The starting design is a 64-residue minibinder of four helices, which rests mainly its third and fourth helices against a helical face of its target, a DUF6455 family protein from Aestuariivita. All structures and binding effects described here are computed, not measured in a laboratory.

Target sequence: MTIQGDIEEHFWLTRSVARTVGINLGDAMAAGQITPDDYSHMVVRCFRAGCTARCAEWLGQQPGGCASEPPPFCVHTNQLRALRRN

Starting design: SSEAERRLIEFAKKYPRLGRKLAEIIRRNPGDRRKIIGEFMKILKEESEEALLAFLAIAALIER

In silico complex, binder last:
């Protein structure tokens, strides 16, 4: 029995949440705003938080696949907010 | 990307047994990157967090 969904699901969910709030994590990595190693730690933190069902549900609730703010339960909310700032 | 290739070579040097497991998964699932990534992540989760973190960074570069 897995503890909280698969690590693979969190790998994809992290990208999906960011994209929903207007952040392409691939572009951010290419621009040097985060490193691939930063991303790997984000995925593990997401997995350890055990919020897979809430995150997937939140994603499905966003009209047009867009949100103005990251979900409040997300362990990455502050990091995502920082990436959105100019 | 060349960085992804470099990191993968380094991964296989540091973790030869896991590198061989990855090669086997690739052989079983030719061209199915998402399945290869997912199956290998399941192995890494149970065996080594250090290796998992290294591979997640590689996967992030591949799946930009």
């Amino acid at each position: 029995m897995t503890i909280q969904g698969d690590i693979e699901e969190h790998f994809w969910l992290t990208r999906s949440v960011a994209r929903t709030v207007g952040i392409n994590l691939g572009d951010a990595m290419a621009a040097g705003q985060i490193t691939p190693d930063d991303y790997s730690h984000m995925v593990v933190r997401c997995f350890r938080a055990g919020c897979t069902a809430r995150c997937a549900e939140w994603l499905g609730q966003q009209p047009g696949g867009c949100a103005s703010e990251p979900p409040p339960f997300c362990v990455h909310t502050n990091q995502l907010r920082a990436l959105r700032r100019n | 990307s060349s960085e992804a290739e470099r990191r993968l070579i380094e991964f296989a040097k540091k973790y030869p047994r896991l590198g061989r497991k990855l090669a086997e998964i690739i052989r079983r699932n030719p061209g199915d990157r998402r399945k290869i990534i997912g199956e290998f992540m399941k192995i890494l989760k149970e065996e080594s967090e250090e290796a998992l973190l290294a591979f997640l960074a590689i996967a992030a570069l591949i799946e930009r």

Along the binder's fourth helix, Leu52, Leu53, Leu56 and Ala59 cover a largely hydrophobic surface that includes target Ile7, Phe11, Val43 and Val44, while binder Ala57 and Leu61 meet target Pro36. From the third helix, binder Arg34, Met41 and Lys45 reach target Trp12, Phe11 and Phe47, respectively. Salt bridges join binder Arg7 to target Asp37 and binder Glu49 to target Arg48. Every substitution is made in the binder, and each mutant is compared with the parent, meaning the best design so far.

Is a mutant with glycine in place of Ala60 something I'd regret ordering? Not really; predicted binding is about unchanged, and the parent stays. Near the end of the fourth helix, the alanine rests against target Met29 and Tyr39. Glycine gives up those contacts, and binder Lys45 leaves target Phe47, but the backbone hydrogen bond to target Arg15 survives. The methyl group appears dispensable.

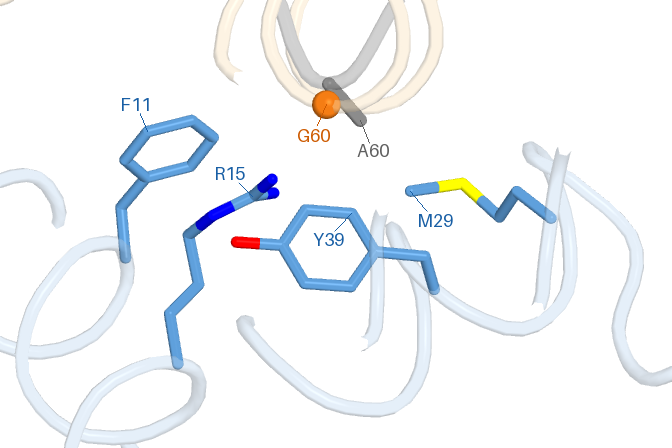
Glycine in place of Ala60 near target Phe11, Arg15, Met29 and Tyr39, with the old residue gray, the new one orange and target residues blue. The close-ups each come from a single predicted structure, whose polar contacts are dashed; some don't hold up in repeat predictions, and the text doesn't count them.

What is the effect on affinity of alanine in place of Gly19, glycine in place of Ala60 and leucine in place of Glu63? No discernible effect is predicted, so the parent is kept. In the binder's tail, Leu63 retains the glutamate's contacts with target Trp12 and Arg15 and adds target Phe11. Binder Leu56 loses that same ring, which may offset the gain. Position 19, in the second helix, makes no lasting target contact.

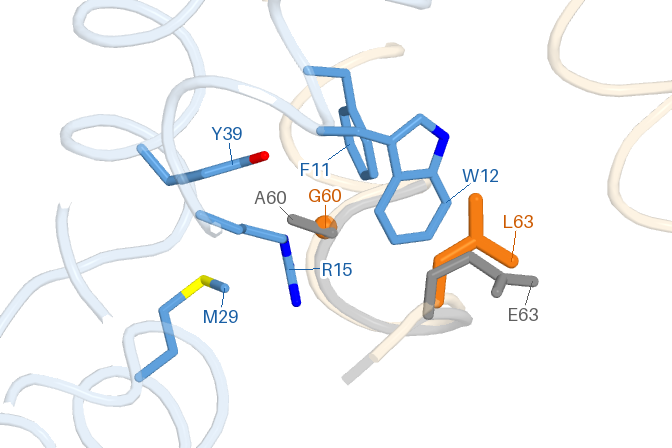
Glycine in place of Ala60 and leucine in place of Glu63, beside target Phe11, Trp12 and Arg15.

Do phenylalanine in place of Glu49, alanine in place of Leu52 and serine in place of Ala60 improve recognition of the target? No, predicted recognition worsens greatly, and the mutant cannot be placed reliably on the target. These fourth-helix changes remove the charge that pairs with target Arg48, shorten the side chain against target Ile7 and put a hydroxyl where a methyl met target Met29. Any of them could contribute.

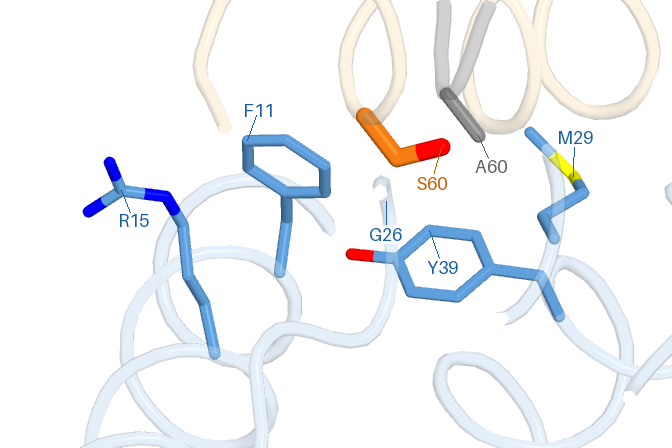
Serine in place of Ala60, with target Arg15, Met29 and Tyr39.

Is the interaction likely to be reinforced by arginine in place of both Pro16 and Leu53, with alanine in place of both Arg34 and Leu52? No, it is predicted to be severely undermined, with no trustworthy bound arrangement. The parent's Leu53 lies against target Ser40, His41 and Val44, where a long, charged side chain may fit poorly. The alanines also trim side chains that meet target Trp12 and Ile7, so the blame cannot be assigned. Binder Pro16 has no regular contact to lose.

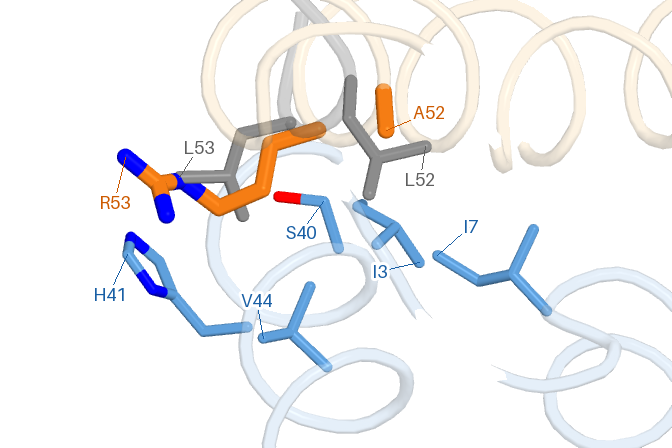
Arginine in place of Leu53 and alanine in place of Leu52, with target Ile7, Ser40, His41 and Val44.

In which direction is binding pushed by glutamate in place of Arg7, aspartate in place of Glu49, leucine in place of Ala57 and tyrosine in place of Ala60? Steeply downward in the prediction, which leaves the binder's placement uncertain. Reversing the charge at position 7 probably repels target Asp37, and the larger residues at 57 and 60 may crowd target Pro36, Met29 and Tyr39, which the small alanines already reach.

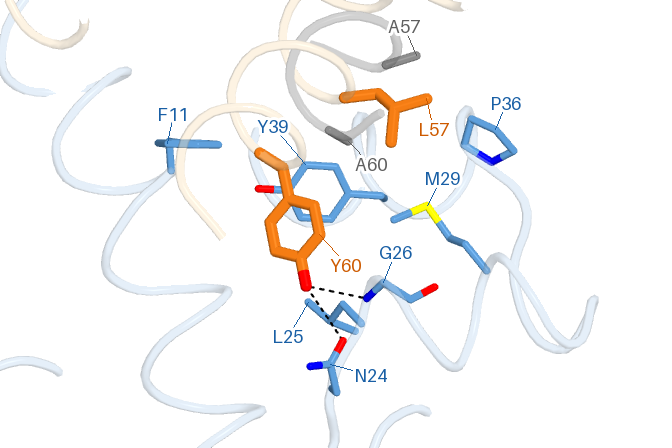
Tyrosine in place of Ala60 and leucine in place of Ala57, near target Met29, Pro36 and Tyr39.

Is a mutant with glutamine in place of Arg34, asparagine in place of Met41, phenylalanine in place of Leu56 and arginine in place of Glu63 better, worse or the same as the parent? Its predicted binding is far worse, and no dependable complex emerges. Short, polar asparagine seems a poor replacement for a methionine spanning target Ile7, Glu8 and Phe11. A rigid ring may also fit badly where leucine meets target Ser40 and Val43, though neither change is tested alone.

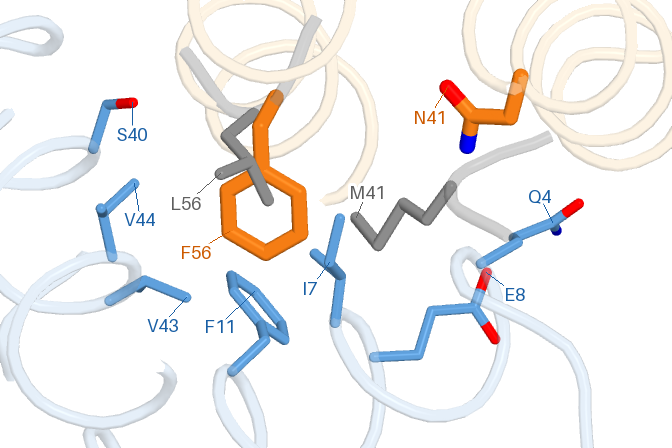
Phenylalanine in place of Leu56 and asparagine in place of Met41, with target Ile7, Glu8, Phe11 and Val43.

Would I regret ordering asparagine in place of Lys42, glycine in place of Ala60, leucine in place of Glu63 and histidine in place of Arg64? No, predicted binding improves, and this mutant becomes the parent. Binder Leu63 again lies against target Phe11 and Trp12, a natural setting for a hydrophobic side chain. Binder Asn42 brushes target residues 4 to 7, where lysine grazed only Asp6. Position 64 trades target Gly26 and Ala30 for faint contact with target Trp12, Arg15 and Arg19. Since Gly60 and Leu63 brought no gain alongside Ala19, the changes at 42 or 64 may matter, perhaps in combination with them.

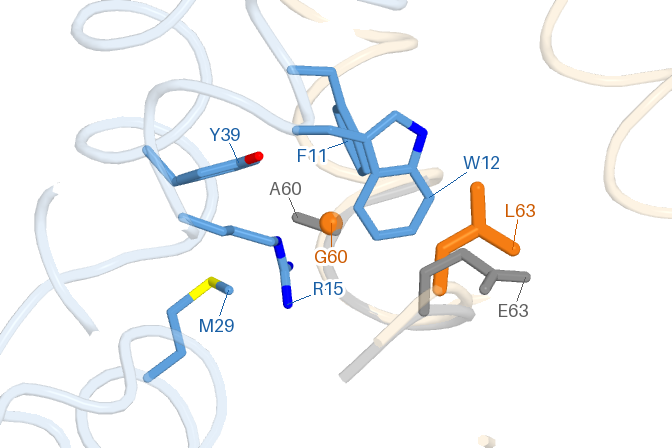
Glycine in place of Ala60 and leucine in place of Glu63, among target Phe11, Trp12, Arg15, Met29 and Tyr39.

How does arginine in place of Glu24 affect affinity? It has no discernible computed effect and is not kept. Neither side chain at this second-helix position engages the target, which may be why reversing the charge matters so little.

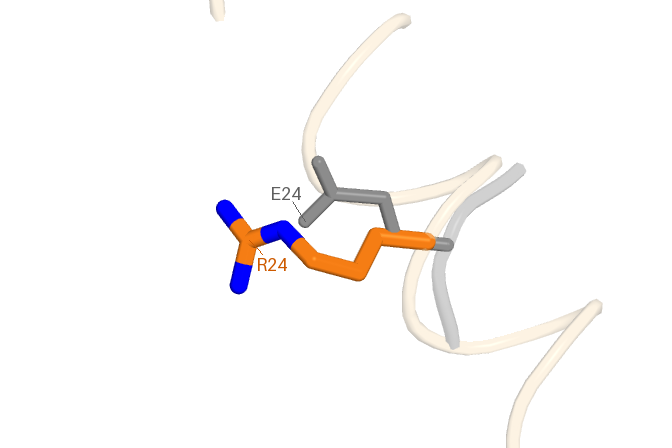
Arginine in place of Glu24, with no target residue near enough to draw.

Does recognition improve with valine in place of both Glu3 and Ala57, leucine in place of Arg34 and histidine in place of Leu53? No, modelled recognition is much worse, and the binder finds no convincing position. The more polar histidine may suit target Val44 less well than leucine does, and branched valine at 57 may crowd target Pro36. Binder Arg34's contact with target Trp12 is also at stake, whereas binder Glu3 only skims the target.

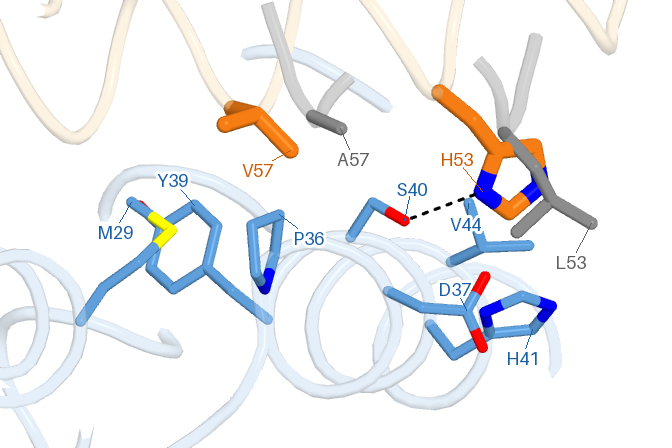
Histidine in place of Leu53 and valine in place of Ala57, with target Pro36, Ser40, His41 and Val44.

Is alanine in place of Leu44 likely to reinforce the interaction? Yes, it is predicted to, and the substitution is carried forward. Neither residue at this third-helix position keeps contact with the target, so the contacts do not explain the gain. A smaller side chain might let the binder's helices settle differently.

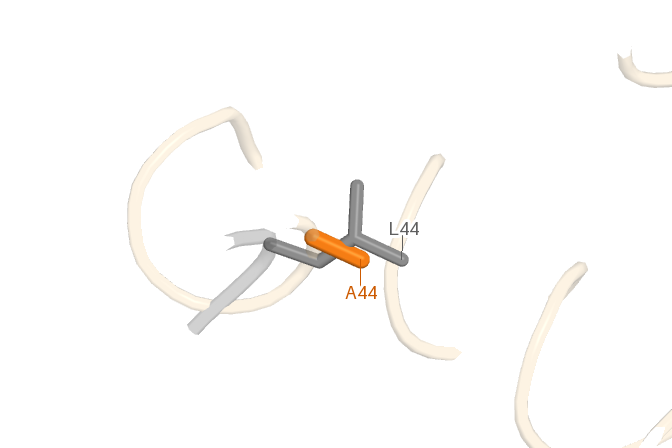
Alanine in place of binder Leu44, with no target residue in drawing range.

Which way do tyrosine in place of Gly38, valine in place of Lys45 and serine in place of Leu53 push binding? Sharply downward, by prediction. Binder Tyr38 reaches target Glu8 and Phe11, where glycine only grazed Glu8, and binder Val45 keeps the lysine's contacts with target Ile7 and Phe47. Binder Ser53 adds a hydrogen bond to target Ser40 but leaves target His41 and Val44 uncovered. Binder Gly60 and Leu63 also release target Arg15 and Trp12, respectively. The new contacts apparently cannot make up for these losses.

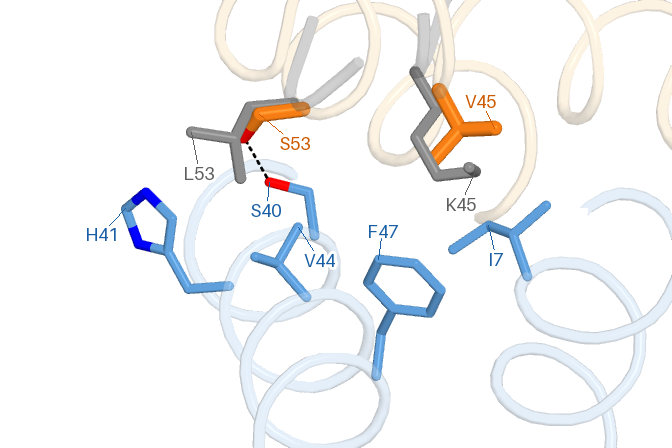
Serine in place of Leu53 and valine in place of Lys45, with target Ile7, Ser40, Val44 and Phe47.

With arginine in place of Glu49, glutamine in place of Leu56, methionine in place of Ala57 and isoleucine in place of Leu61, is binding better, worse or the same? It is predicted to be far worse, with no reliable structure of the complex. Binder Arg49 would face a like charge in target Arg48, and binder Gln56 would bring an amide to hydrophobic target Ile7 and Val43. Both are plausible causes, as is reshaping the two residues that meet target Pro36.

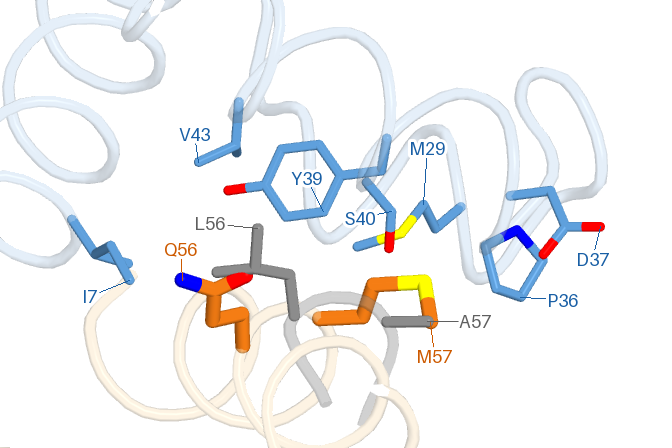
Glutamine in place of Leu56 and methionine in place of Ala57, near target Ile7, Pro36, Ser40 and Val43.

Would I be sorry to have ordered arginine in place of Glu24, glutamate in place of Asp32 and methionine in place of Ile37? No, computed binding improves, and all three pass into the parent. They sit in the second helix, a loop and the third helix, and none has a lasting target contact before or after, leaving the gain unexplained. Arg24 alone was neutral in an earlier parent, which hints at the other two or at the combination.

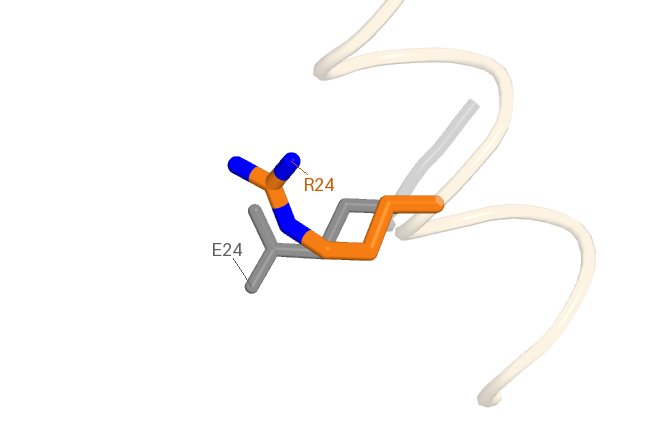
Arginine in place of Glu24, too far from the target for any of its residues to appear.

What happens to affinity with methionine in place of Arg34, aspartate in place of Asn42, tyrosine in place of Leu53 and leucine in place of Ala57? Predicted affinity falls greatly, and how the mutant would sit is unclear. Tyrosine and leucine add bulk where the fourth helix already meets target Ser40 and Pro36, and aspartate brings a negative charge near target Asp6. Crowding, repulsion or an altered contact with target Trp12 could each play a part.

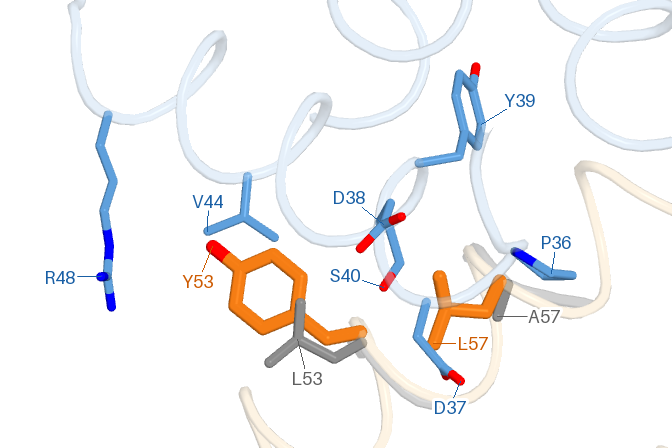
Tyrosine in place of Leu53 and leucine in place of Ala57, laid onto the parent's pose beside target Pro36, Ser40 and Val44.

Do valine in place of Asn42, aspartate in place of Glu49, glutamine in place of Leu52 and isoleucine in place of Leu53 confer improved recognition? No, it is predicted to worsen greatly, although the salt bridge to target Arg48 holds. Binder Gln52 only grazes target Ile7, where leucine covered both Ile7 and Val44, and binder Ile53 keeps just the backbone hydrogen bond to target Ser40. Binder Met37 takes over target Phe11 from Met41, while binder Lys45 loses target Ile7 and Phe47. Poorer hydrophobic packing is a likely cause.

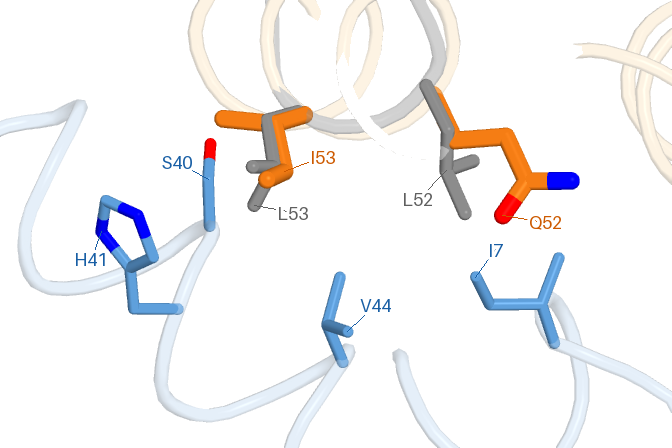
Isoleucine in place of Leu53 and glutamine in place of Leu52, with target Ile7, Ser40, His41 and Val44.

Is the interaction likely to be reinforced by tyrosine in place of Asn42? No, it is expected to be badly undermined. The third-helix asparagine lightly brushes target Asp6 and Ile7, whereas tyrosine holds no contact. The binder shifts, its Arg7 leaves target Pro36, and its Gly60 loses the hydrogen bond to target Arg15. The parent's arrangement may have no room for a large ring here.

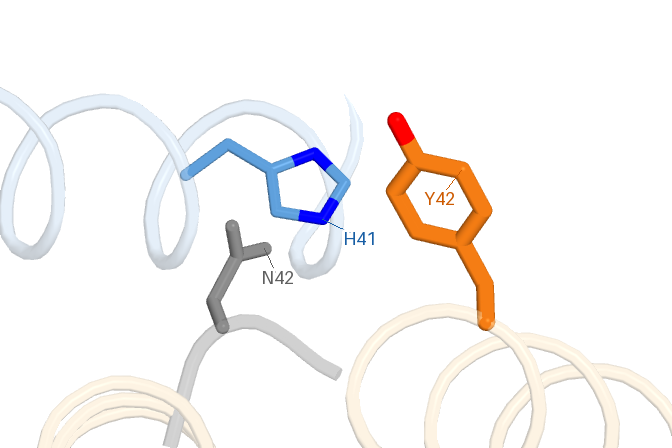
Tyrosine in place of Asn42, with the parent laid onto the new pose and target His41 drawn.

In which direction does valine in place of Ala59 push binding? Downward, according to the prediction, so alanine stays. Both residues contact target Phe11 from the fourth helix, so the contacts alone give no reason. Branched valine may fit the ring less comfortably, and it is generally less favorable in a helix.

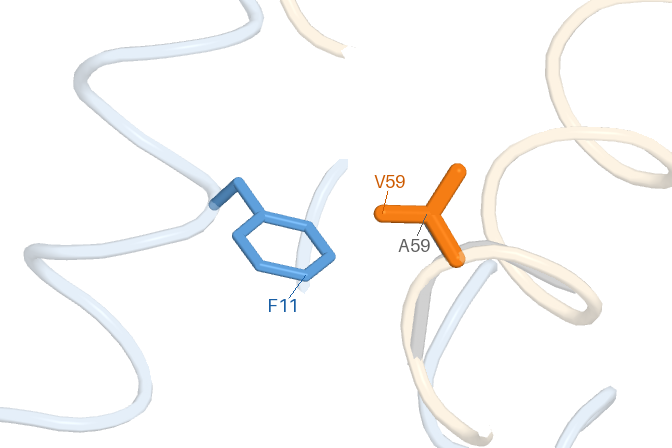
Valine in place of Ala59, against target Phe11.

The best design overall, predicted to bind far better than the starting design, is: SSEAERRLIEFAKKYPRLGRKLARIIRRNPGERRKIMGEFMNIAKEESEEALLAFLAIAGLILH

It carries the new residues Arg24, Glu32, Met37, Asn42, Ala44, Gly60, Leu63 and His64, and its interface is modelled with confidence.

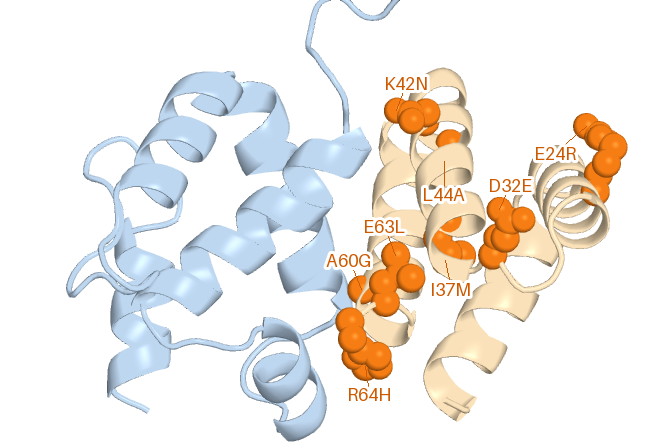
The final complex, with the target pale blue, the binder pale orange and the side chains that differ from the start as orange spheres.

Against this target, the predictions favor a helix with leucines at binder positions 52, 53 and 56, covering target Ile7, Ser40, His41, Val43 and Val44. Small residues suit the positions that follow: alanine at 57 against target Pro36, alanine at 59 against target Phe11, and glycine or alanine at 60, whose backbone bonds to target Arg15. Binder Leu61 adds cover for target Pro36, while binder Arg34, Met41, Lys45 and Leu63 lay long or hydrophobic side chains against the target's aromatic rings. A positive charge at binder position 7 and a negative one at 49 complement target Asp37 and Arg48.

The predictions disfavor tyrosine at 42 and valine at 59, each tested alone. Every mutant that replaces binder Leu52, Leu53, Leu56 or Ala57, or reverses a salt-bridge charge, fares far worse, though always with other substitutions present. The computed gains come from keeping that core intact while changing its margins and positions outside the interface, most clearly with alanine at binder position 44.